# Tuning an antibody against a DUF2007 protein, substitution by substitution

The target is a DUF2007 domain-containing protein from Nitrospirota, possibly a single domain of it: MSDEWVEVLVTYDPIEAEIIKDLLESGEIPVVLRSSKIGPYPVNIGKMGEIKILVRKEDEDTAKEVIKGGNF

The starting binder is an antibody Fv: VH: QVQLQQSGPEVVKPGASVKMSCKASGYTFASYALHWVRQKPGQGLDWIGYIYPVLDNIDYDEKFKGKATLTSDTSTSTAYMELSSLRSEDTAVYYCARFDFVPKSKKSFDYWGQGTLVTVSS VL: DIVMTQSPDSLAVSLGERVTMNCKSSQSLLQENLKKNLLAWYQQKPGQSPKLLIYWASTRASGVPDRFSGSGSGTDFTLTISSVQAEDVAVYYCQQSNSGSTFGGGTKLEIK

Predicted complex (target, then binder):
């Protein structure tokens, strides 16, 4: 297994990040979300800063297909 | 239970535009791409394009670029297709269909709307 | 990009007969990371929407009767109905999802 994590998407919307993470994980692709410091501030404040969606190098191509909404 | 409910039939004159809808229920609308397919009377299935609402990714088959415009409204779980500059040869049933595309999925159209008949008459 | 060719255009059989119909793609539909052929079959009964029958070339969708089977790999695929029933009157479409989405022209099944 590759020990390298690669970025496949950057978003500023936490809801988008969770939806994509859930889709990838439902296909048994491990996902790490790496966010810039949004801080411990109260929930309900809108998104702040970027969120990177990372997968293993071996899963990069498949993850990019999912992100496009299929093989298109 | 997954459902795709399409808007009712349209009768229009040449040169007009129509905008039809596909309302989704029974799944997370933003998570799945919705595709559009044309079927002319007595003919086969002709892929138009898709929209992936979570990322607002949209693409069209080449022959439908400039003819079809896809949009969606996540708050109402509804996808839309607008067809412009209609001609008689655009008379067809237009389907929306959900594509199952996760890595270990079917990679096929697992749910279809009932279709919207568009009739272009002079 | 990928052209899908179905044959025959139509056929008529008696109830209970075995039917085969063919689908050929211009490129291999095998997706290496899945080890699956991304070929689906749809049934469209008169006046209805298409319905998924087979995916991955040979896997029946939920609720599809055992008399339907799919086979083939690479570029050549077959849908078989082992004993045709009256409710099987439909047009059958193959569809590739390896690169975009392309449907075949359809095979119309009728009962004599």
């Amino acid at each position: 297994m590759s020990d390298e994590w690669v970025e496949v998407l950057v978003t500023y919307d936490p809801i988008e990040a969770e939806i994509i993470k859930d889709l990838l994980e439902s296909g048994e692709i491990p996902v790490v979300l790496r966010s810039s410091k949004i801080g411990p501030y109260p929930v309900n404040i809108g998104k702040m800063g970027e969120i990177k969606i990372l997968v293993r190098k071996e899963d990069e191509d498949t993850a990019k297909e999912v992100i496009k909404g299929g093989n298109f | 239970q997954v459902q795709l409910q399409q808007s009712g039939p349209e009768v229009v004159k040449p040169g007009a535009s129509v905008k039809m809808s596909c309302k989704a229920s029974g799944y997370t609308f933003a998570s799945y791409a919705l595709h559009w397919v044309r079927q002319k009377p007595g003919q086969g299935l002709d892929w138009i394009g898709y929209i992936y609402p979570v990322l607002d990714n949209i693409d069209y088959d080449e022959k439908f670029k400039g003819k079809a415009t896809l949009t969606s409204d996540t708050s109402t779980s509804t996808a839309y297709m607008e067809l412009s500059s209609l001609r008689s040869e655009d008379t067809a049933v237009y389907y929306c269909a959900r594509f199952d595309f996760v890595p270990k999925s079917k990679k096929s159209f697992d749910y279809w709307g009932q279709g919207t008949l568009v009739t272009v008459s002079s | 990009d990928i052209v899908m060719t179905q044959s025959p255009d139509s056929l008529a059989v008696s109830l209970g007969e075995r039917v085969t119909m063919n689908c050929k793609s211009s490129q291999s539909l095998l997706q290496e990371n899945l080890k699956k052929n991304l070929l689906a079959w749809y049934q469209q009964k008169p006046g209805q929407s298409p319905k998924l029958l087979i995916y991955w070339a040979s896997t029946r969708a939920s609720g599809v009767p055992d008399r339907f089977s799919g086979s083939g790999s690479g570029t050549d695929f077959t849908l078989t109905i082992s004993s045709v029933q009256a409710e099987d009157v439909a047009v059958y479409y193959c569809q590739q999802s390896n690169s975009g989405s392309t449907f075949g022209g359809g095979t119309k099944l009728e009962i004599k």

The site spans two helical stretches of the target, one carrying Glu16, Ile19, Ile20 and Leu23, the other Thr62, Glu65, Val66, Ile67 and Lys68. Strand residue Leu9 lies nearby, as do a loop around Ile29 and the tail from Gly69 to Phe72.

HC and LC mark the antibody's heavy and light chains, each numbered sequentially, and residues without either label belong to the target. Each variant is compared with the parent sequence, the best design up to that point. All structures and binding effects here are computed predictions, not experimental results.

## HC Phe101Val

What happens when an aromatic ring in CDR-H3 gives way to a small branched side chain?

Prediction: HC Phe101Val scores above the parent sequence and replaces it. The phenylalanine lies against Leu23, Val66, Gly69 and Gly70, of which valine keeps Leu23 and Gly69. Elsewhere, HC Val54 reaches Ile20 and HC Asn57 gains a hydrogen bond to the Lys68 backbone, while HC Ala33 eases off Gly69. Less bulk may let CDR-H2 settle closer.

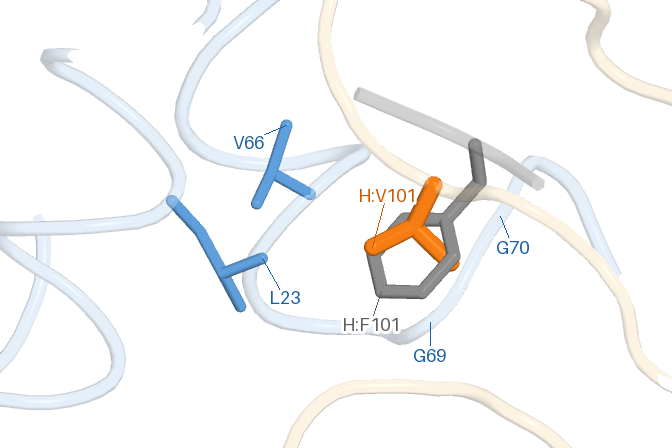
HC Phe101Val, with the old side chain gray, the new one orange, and target residues Leu23, Val66, Gly69 and Gly70 blue. Here and below, any dashes link polar atoms that lie close in one sampled model; the discussion ignores those that don't recur across predictions.

## HC Ser31His

Does CDR-H1 benefit from a larger polar residue?

Prediction: HC Ser31His ranks worse. Both side chains touch Leu23, but with histidine present, HC Val101 loses Leu23 and HC Val54 loses Glu16, although HC Leu55 gains Ile20. The ring may be nudging other residues off this helix.

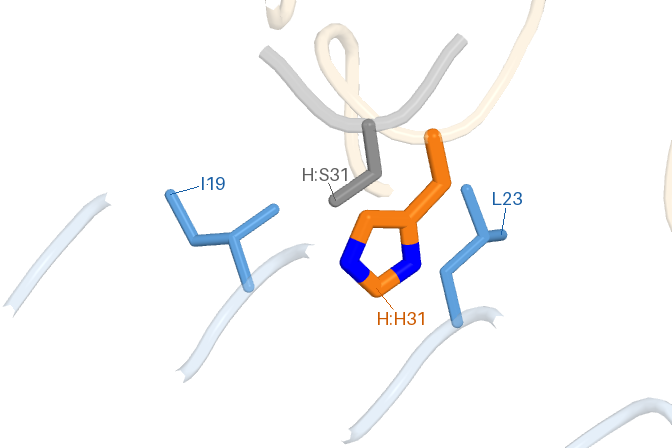
HC Ser31His beside target Ile19 and Leu23.

## HC Asn57Glu

Can an acid stand in for an amide in CDR-H2?

Prediction: With HC Asn57Glu, predicted affinity falls steeply. Asparagine hydrogen-bonds to the backbone of Ile67 and Lys68, whereas the variant has no reliable placement on the target. Glutamate is longer and its charged side chain cannot donate a hydrogen bond, so it is probably a poor partner for backbone carbonyls.

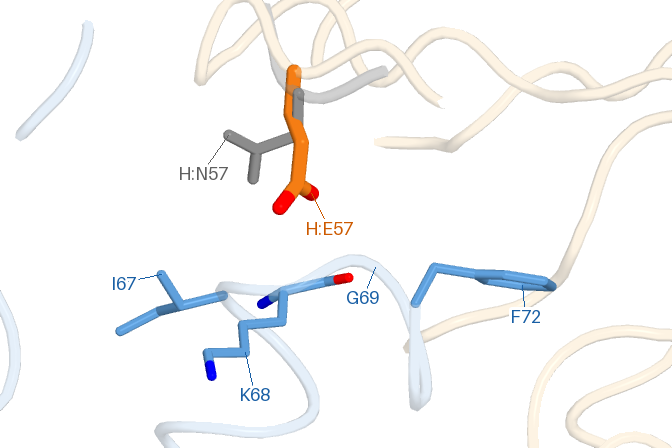
HC Asn57Glu with target Ile67, Lys68, Gly69 and Phe72.

## HC Phe99Ile + HC Pro103Trp + LC Gly100Leu

What comes of redistributing bulk across CDR-H3 and CDR-L3?

Prediction: The trio scores far below the parent sequence. In the parent, HC Phe99 meets Phe72, HC Pro103 nestles among Gly27, Ile29, Thr62 and Val66, and LC Gly100 bonds backbone to backbone with Asn71. The variant's binding geometry is uncertain, and no single substitution can be blamed.

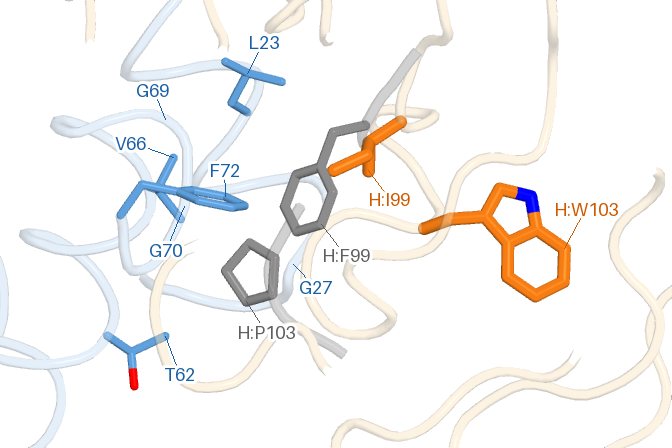
HC Pro103Trp and HC Phe99Ile overlaid on the parent pose, near target Gly27, Thr62, Val66 and Phe72.

## HC Pro103Ser

How does a small polar residue fare in place of the CDR-H3 proline?

Prediction: HC Pro103Ser alone ranks far worse. No dependable complex emerges. Serine offers less nonpolar surface to Ile29 and Val66 and frees a backbone that proline restrains, and either effect could be costly.

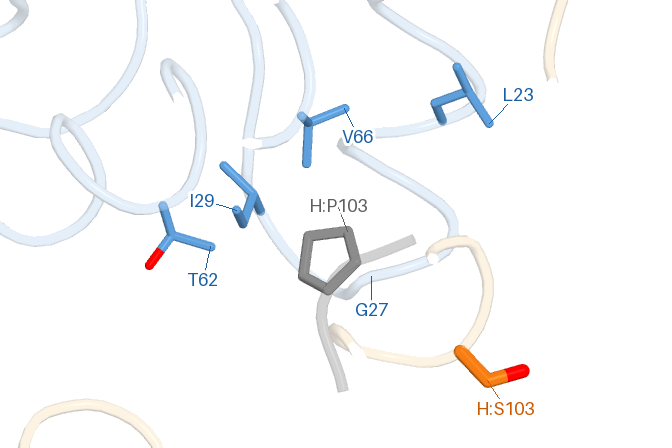
HC Pro103Ser overlaid on the parent pose, among target Gly27, Ile29, Thr62 and Val66.

## HC His35Tyr + LC Ser99Tyr + LC Ser101Gly

Do two tyrosines and a glycine suit the target's tail?

Prediction: This variant is predicted to bind more weakly. In CDR-H1, HC Tyr35 contacts Phe72 as histidine does. In CDR-L3, LC Tyr99 only grazes Asn71, like the serine before it, and LC Gly101 gives up serine's contact with Phe72. HC Leu55 gains Ile20, but the added rings seem to buy little around the tail.

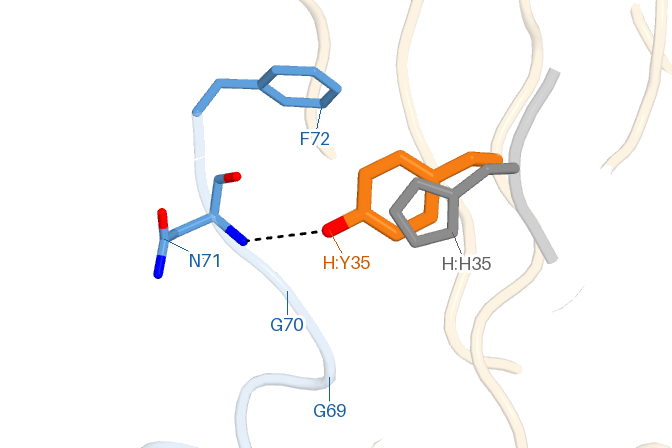
HC His35Tyr beside the target's tail, Gly69 to Phe72.

## HC Asp59Asn + LC Asn33Tyr + LC Ser97Met

What about substitutions around the rim of the interface?

Prediction: Together they are far inferior by the score. In the parent, HC Asp59 in CDR-H2 has no stable target contact, LC Asn33 in CDR-L1 brushes Asp61 and Thr62, and LC Ser97 in CDR-L3 brushes Asn71. The variant cannot be placed with confidence, and these faint contacts do not explain why.

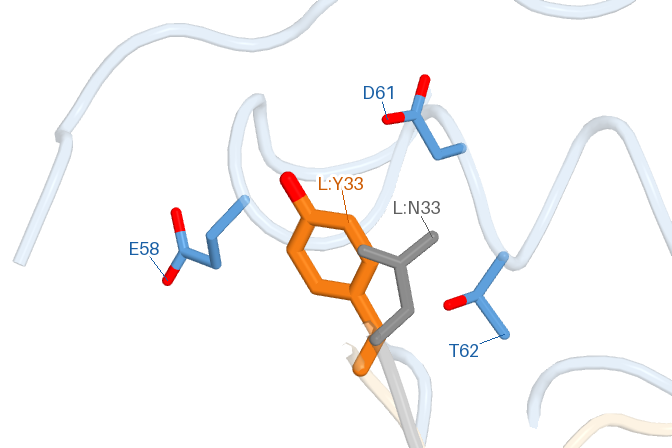
LC Asn33Tyr overlaid on the parent pose, near target Glu58, Asp61 and Thr62.

## HC Ser31Tyr + HC Val54Ala + HC Asp59Tyr

How do CDR-H1 and CDR-H2 respond to two new rings and a trimmed valine?

Prediction: Predicted affinity falls sharply. The modelled complex is too uncertain to read. Alanine may cover Glu16, Ile19 and Ile20 less well than valine, and HC Tyr31 may crowd Leu23, but neither effect can be separated from that of HC Tyr59.

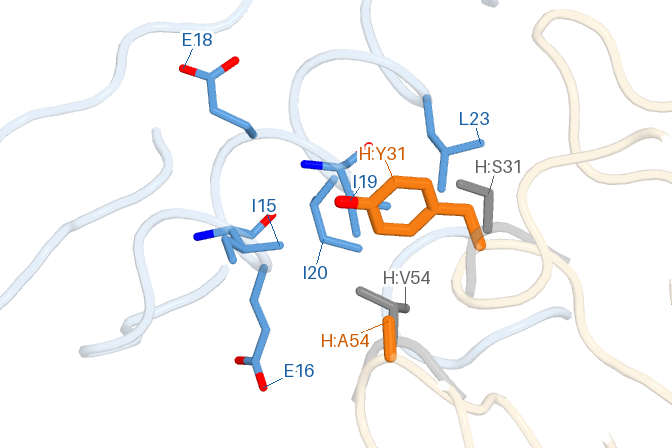
HC Val54Ala and HC Ser31Tyr overlaid on the parent pose, along target Glu16, Ile19, Ile20 and Leu23.

## HC Pro103Met

Can a flexible hydrophobic side chain do the job of the CDR-H3 proline?

Prediction: HC Pro103Met scores far below the parent sequence. As with serine, no trustworthy bound arrangement appears. Since polar and nonpolar replacements both fare badly, proline's compact shape or backbone restraint probably matters more than hydrophobicity alone.

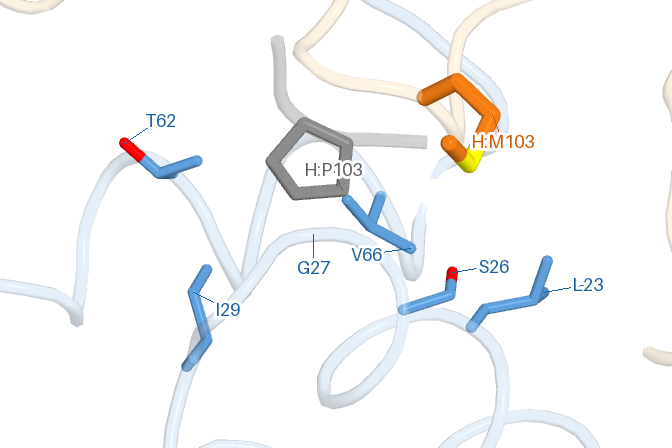
HC Pro103Met overlaid on the parent pose, among target Gly27, Ile29, Thr62 and Val66.

## LC Asn98Ser

Does shortening this CDR-L3 side chain matter?

Prediction: LC Asn98Ser ranks about level with the parent sequence and is not carried forward. Both residues hydrogen-bond to Asn71 through their own backbone, which likely makes the swap easy to tolerate. HC Ala33 regains Gly69 without evident benefit.

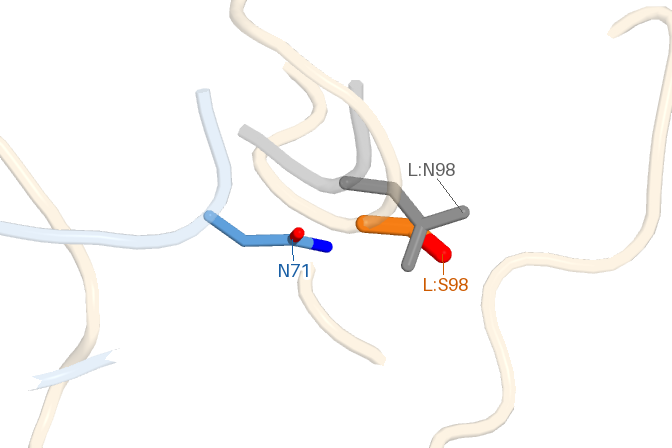
LC Asn98Ser next to target Asn71.

## HC Val102Phe

What does an aromatic ring do at a lightly engaged CDR-H3 position?

Prediction: HC Val102Phe is inferior by the score. Valine only skims Leu23, Ser26 and Gly27, while phenylalanine rests against Leu23, and HC Leu55 picks up Ile20. However, HC Val101 loses Leu23 and HC Pro103 loses Thr62, suggesting that the ring makes its contact at its neighbors' expense.

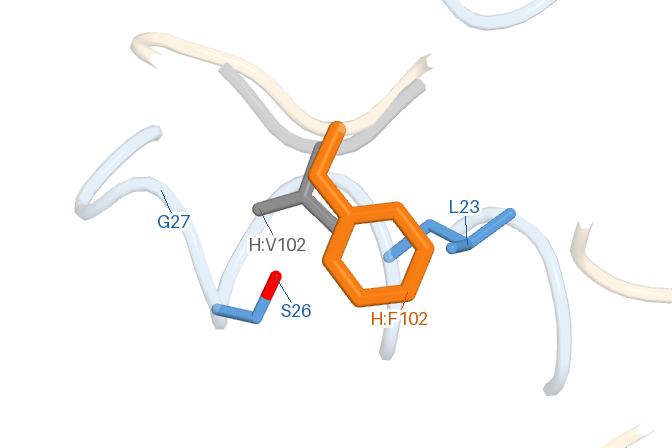
HC Val102Phe with target Leu23, Ser26 and Gly27.

## HC Tyr52Phe

What follows from removing a hydroxyl in CDR-H2?

Prediction: HC Tyr52Phe is predicted to bind much more tightly, and it joins HC Val101 in the parent sequence. Tyrosine hydrogen-bonds to the Val66 backbone and lies against Ile67, Lys68 and Gly69. Phenylalanine keeps only Ile67 and Gly69.

Around it, HC Tyr50 gains contact with Gly69, HC Leu55 with Ile20 and HC Asn57 with Lys68, while HC Val54 loses Ile20 and HC Pro103 loses Ile29. The hydrogen bond may not repay the cost of burying a hydroxyl, or it may hold the loop in a less favorable position.

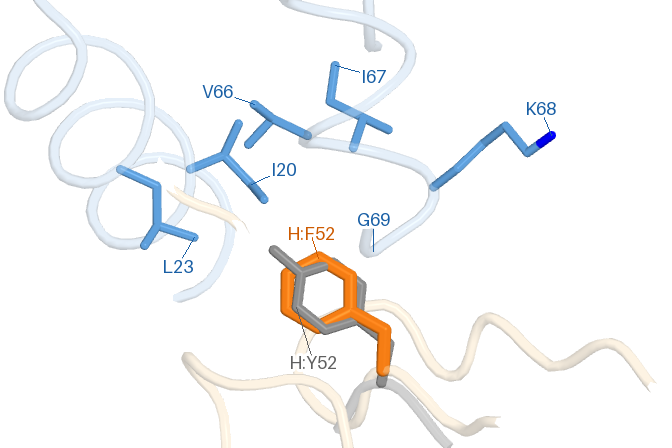
HC Tyr52Phe with target Ile20, Val66, Ile67, Lys68 and Gly69.

## HC Phe52Arg

Is a positive charge suited to the same position?

Prediction: HC Phe52Arg ranks far worse. The ring that lies on Ile67 and Gly69 is gone, and the antibody finds no well-defined position. Arginine would plausibly bury a charge against nonpolar surface, close to the like-charged Lys68.

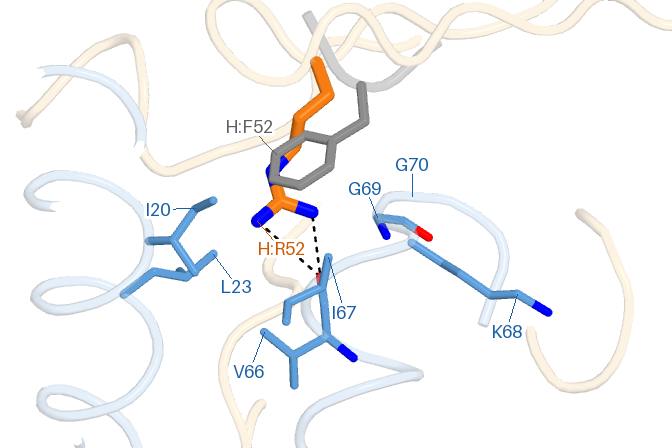
HC Phe52Arg with target Ile20, Leu23 and Val66 to Gly70.

## HC Leu55Pro + HC Val101Tyr + LC Gln31Asn

How do a CDR-H2 proline, a CDR-H3 tyrosine and a shorter CDR-L1 amide work together?

Prediction: The combination is predicted to bind far more weakly. In the parent, HC Leu55 covers Leu9, Glu16, Ile20 and Ile67, HC Val101 meets Leu23 and Gly69, and LC Gln31 just reaches Glu65 and Asn71. The new contacts cannot be assigned reliably. Proline could distort its loop, and tyrosine restores bulk where valine outranks phenylalanine, but neither is tested alone.

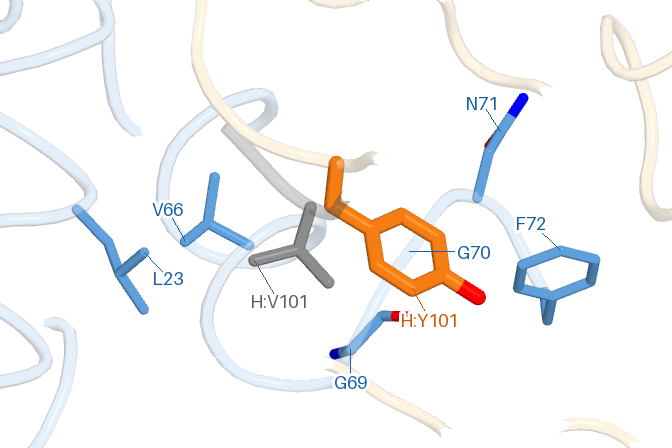
HC Val101Tyr overlaid on the parent pose, near target Leu23, Val66 and Gly69 to Phe72.

## HC Ala33Ser + HC Leu55Met + LC Gln31Arg

What about a hydroxyl in CDR-H1, a methionine in CDR-H2 and a positive charge in CDR-L1?

Prediction: Predicted affinity rises, and all three substitutions enter the parent sequence. HC Ser33 hydrogen-bonds to the backbone of Gly69, which alanine hardly reaches. HC Met55 keeps leucine's contacts with Leu9, Glu16, Ile20 and Ile67. LC Arg31 turns a glancing approach to Glu65 into a salt bridge.

HC Lys107 also regains the salt bridge to Glu65 seen in the starting design, and HC Phe52 picks up Lys68. The added polar pairings are a plausible source of the gain, though the credit belongs to the set.

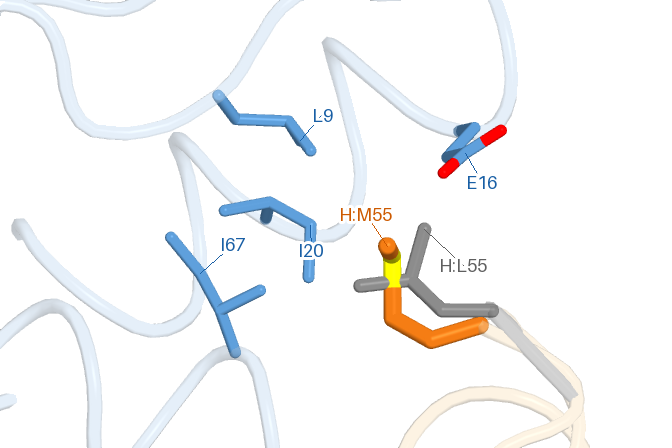
HC Leu55Met against target Leu9, Glu16, Ile20 and Ile67.

## HC Phe52Leu

Can an aliphatic side chain replace the CDR-H2 phenylalanine?

Prediction: HC Phe52Leu scores far below the parent sequence. Phenylalanine spans Ile20, Ile67, Lys68 and Gly69, while leucine reaches only Gly69. HC Met55 also loses Ile67, HC Asn57 its hydrogen bond to Lys68, and HC Pro103 its contact with Gly27. New contacts from HC Tyr50 to Lys68 and HC Val54 to Ile20 do not compensate. The broad, flat ring appears to support the surrounding interface.

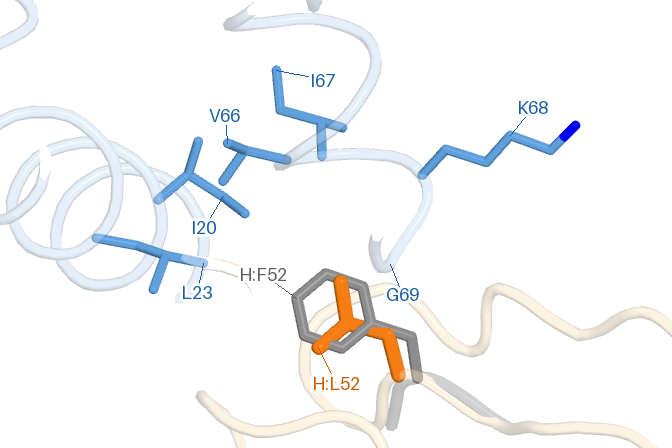
HC Phe52Leu with target Ile20, Ile67, Lys68 and Gly69.

## HC Phe99Ser + HC Pro103Ala + LC Ser99Ala

What happens with smaller side chains across CDR-H3 and CDR-L3?

Prediction: This variant ranks far worse. The antibody shifts, and none of the new residues holds a lasting target contact. Gone are the contacts of HC Phe99 with Phe72, of HC Pro103 with Gly27, Thr62 and Val66, and the faint one of LC Ser99 with Asn71. HC Ser33 also loses its bond to Gly69, and HC Val102 leaves Leu23 and Ser26. Removing several supports at once probably unseats CDR-H3.

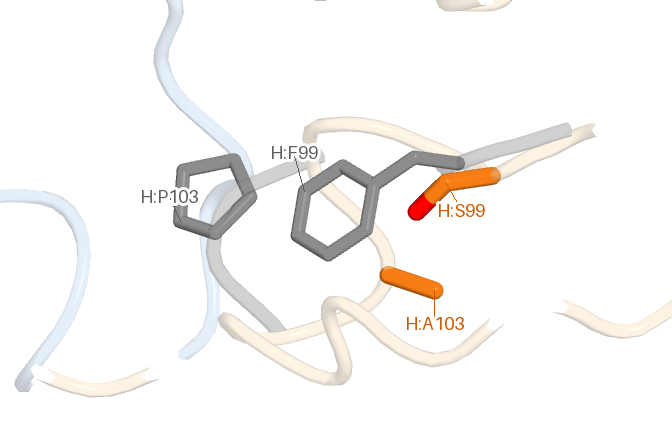
HC Pro103Ala and HC Phe99Ser, with the parent binder overlaid on the variant's pose.

## The final design and what the target favors

The best design overall carries HC Ala33Ser + HC Tyr52Phe + HC Leu55Met + HC Phe101Val + LC Gln31Arg. It ranks far better than the start, and its interface is modelled with confidence.

Its sequence is: VH: QVQLQQSGPEVVKPGASVKMSCKASGYTFASYSLHWVRQKPGQGLDWIGYIFPVMDNIDYDEKFKGKATLTSDTSTSTAYMELSSLRSEDTAVYYCARFDVVPKSKKSFDYWGQGTLVTVSS VL: DIVMTQSPDSLAVSLGERVTMNCKSSQSLLRENLKKNLLAWYQQKPGQSPKLLIYWASTRASGVPDRFSGSGSGTDFTLTISSVQAEDVAVYYCQQSNSGSTFGGGTKLEIK

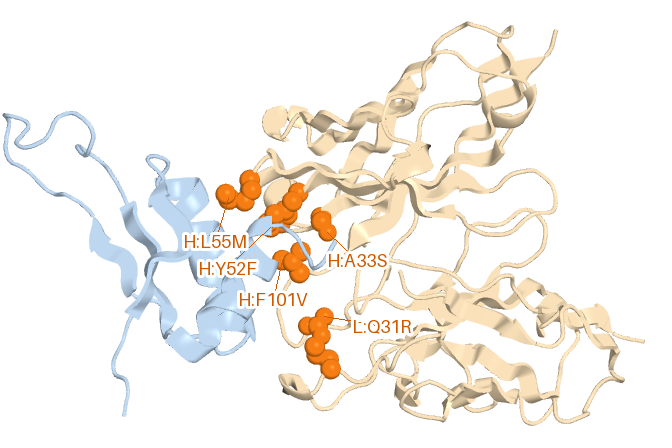
The whole final complex, with the target pale blue, the binder pale orange and the side chains that differ from the start as orange spheres.

The predictions favor a closely fitted nonpolar center. That means an aromatic ring without a hydroxyl at HC 52, methionine or leucine at HC 55 over Leu9, Ile20 and Ile67, compact valines at HC 101 and 102 by Leu23, and proline at HC 103 against Gly27, Thr62 and Val66. The target's Phe72 stays surrounded by HC His35, HC Trp47, HC Tyr50, HC Phe99 and LC Ser101.

Around that center, the favored design supplies matched polar partners. HC Ser33, HC Tyr50 and HC Asn57 hydrogen-bond to the target backbone at Lys68 or Gly69, and the CDR-L3 backbone holds Asn71. Positive side chains meet the target's acids, with LC Arg31 and HC Lys107 at Glu65 and HC Lys104 at Glu28.

The predictions argue most strongly against replacing HC Pro103, placing glutamate at HC 57, or using arginine or leucine at HC 52. They also disfavor bulky rings around Leu23, at HC 31, 101 or 102, where a larger side chain tends to cost other residues their contacts.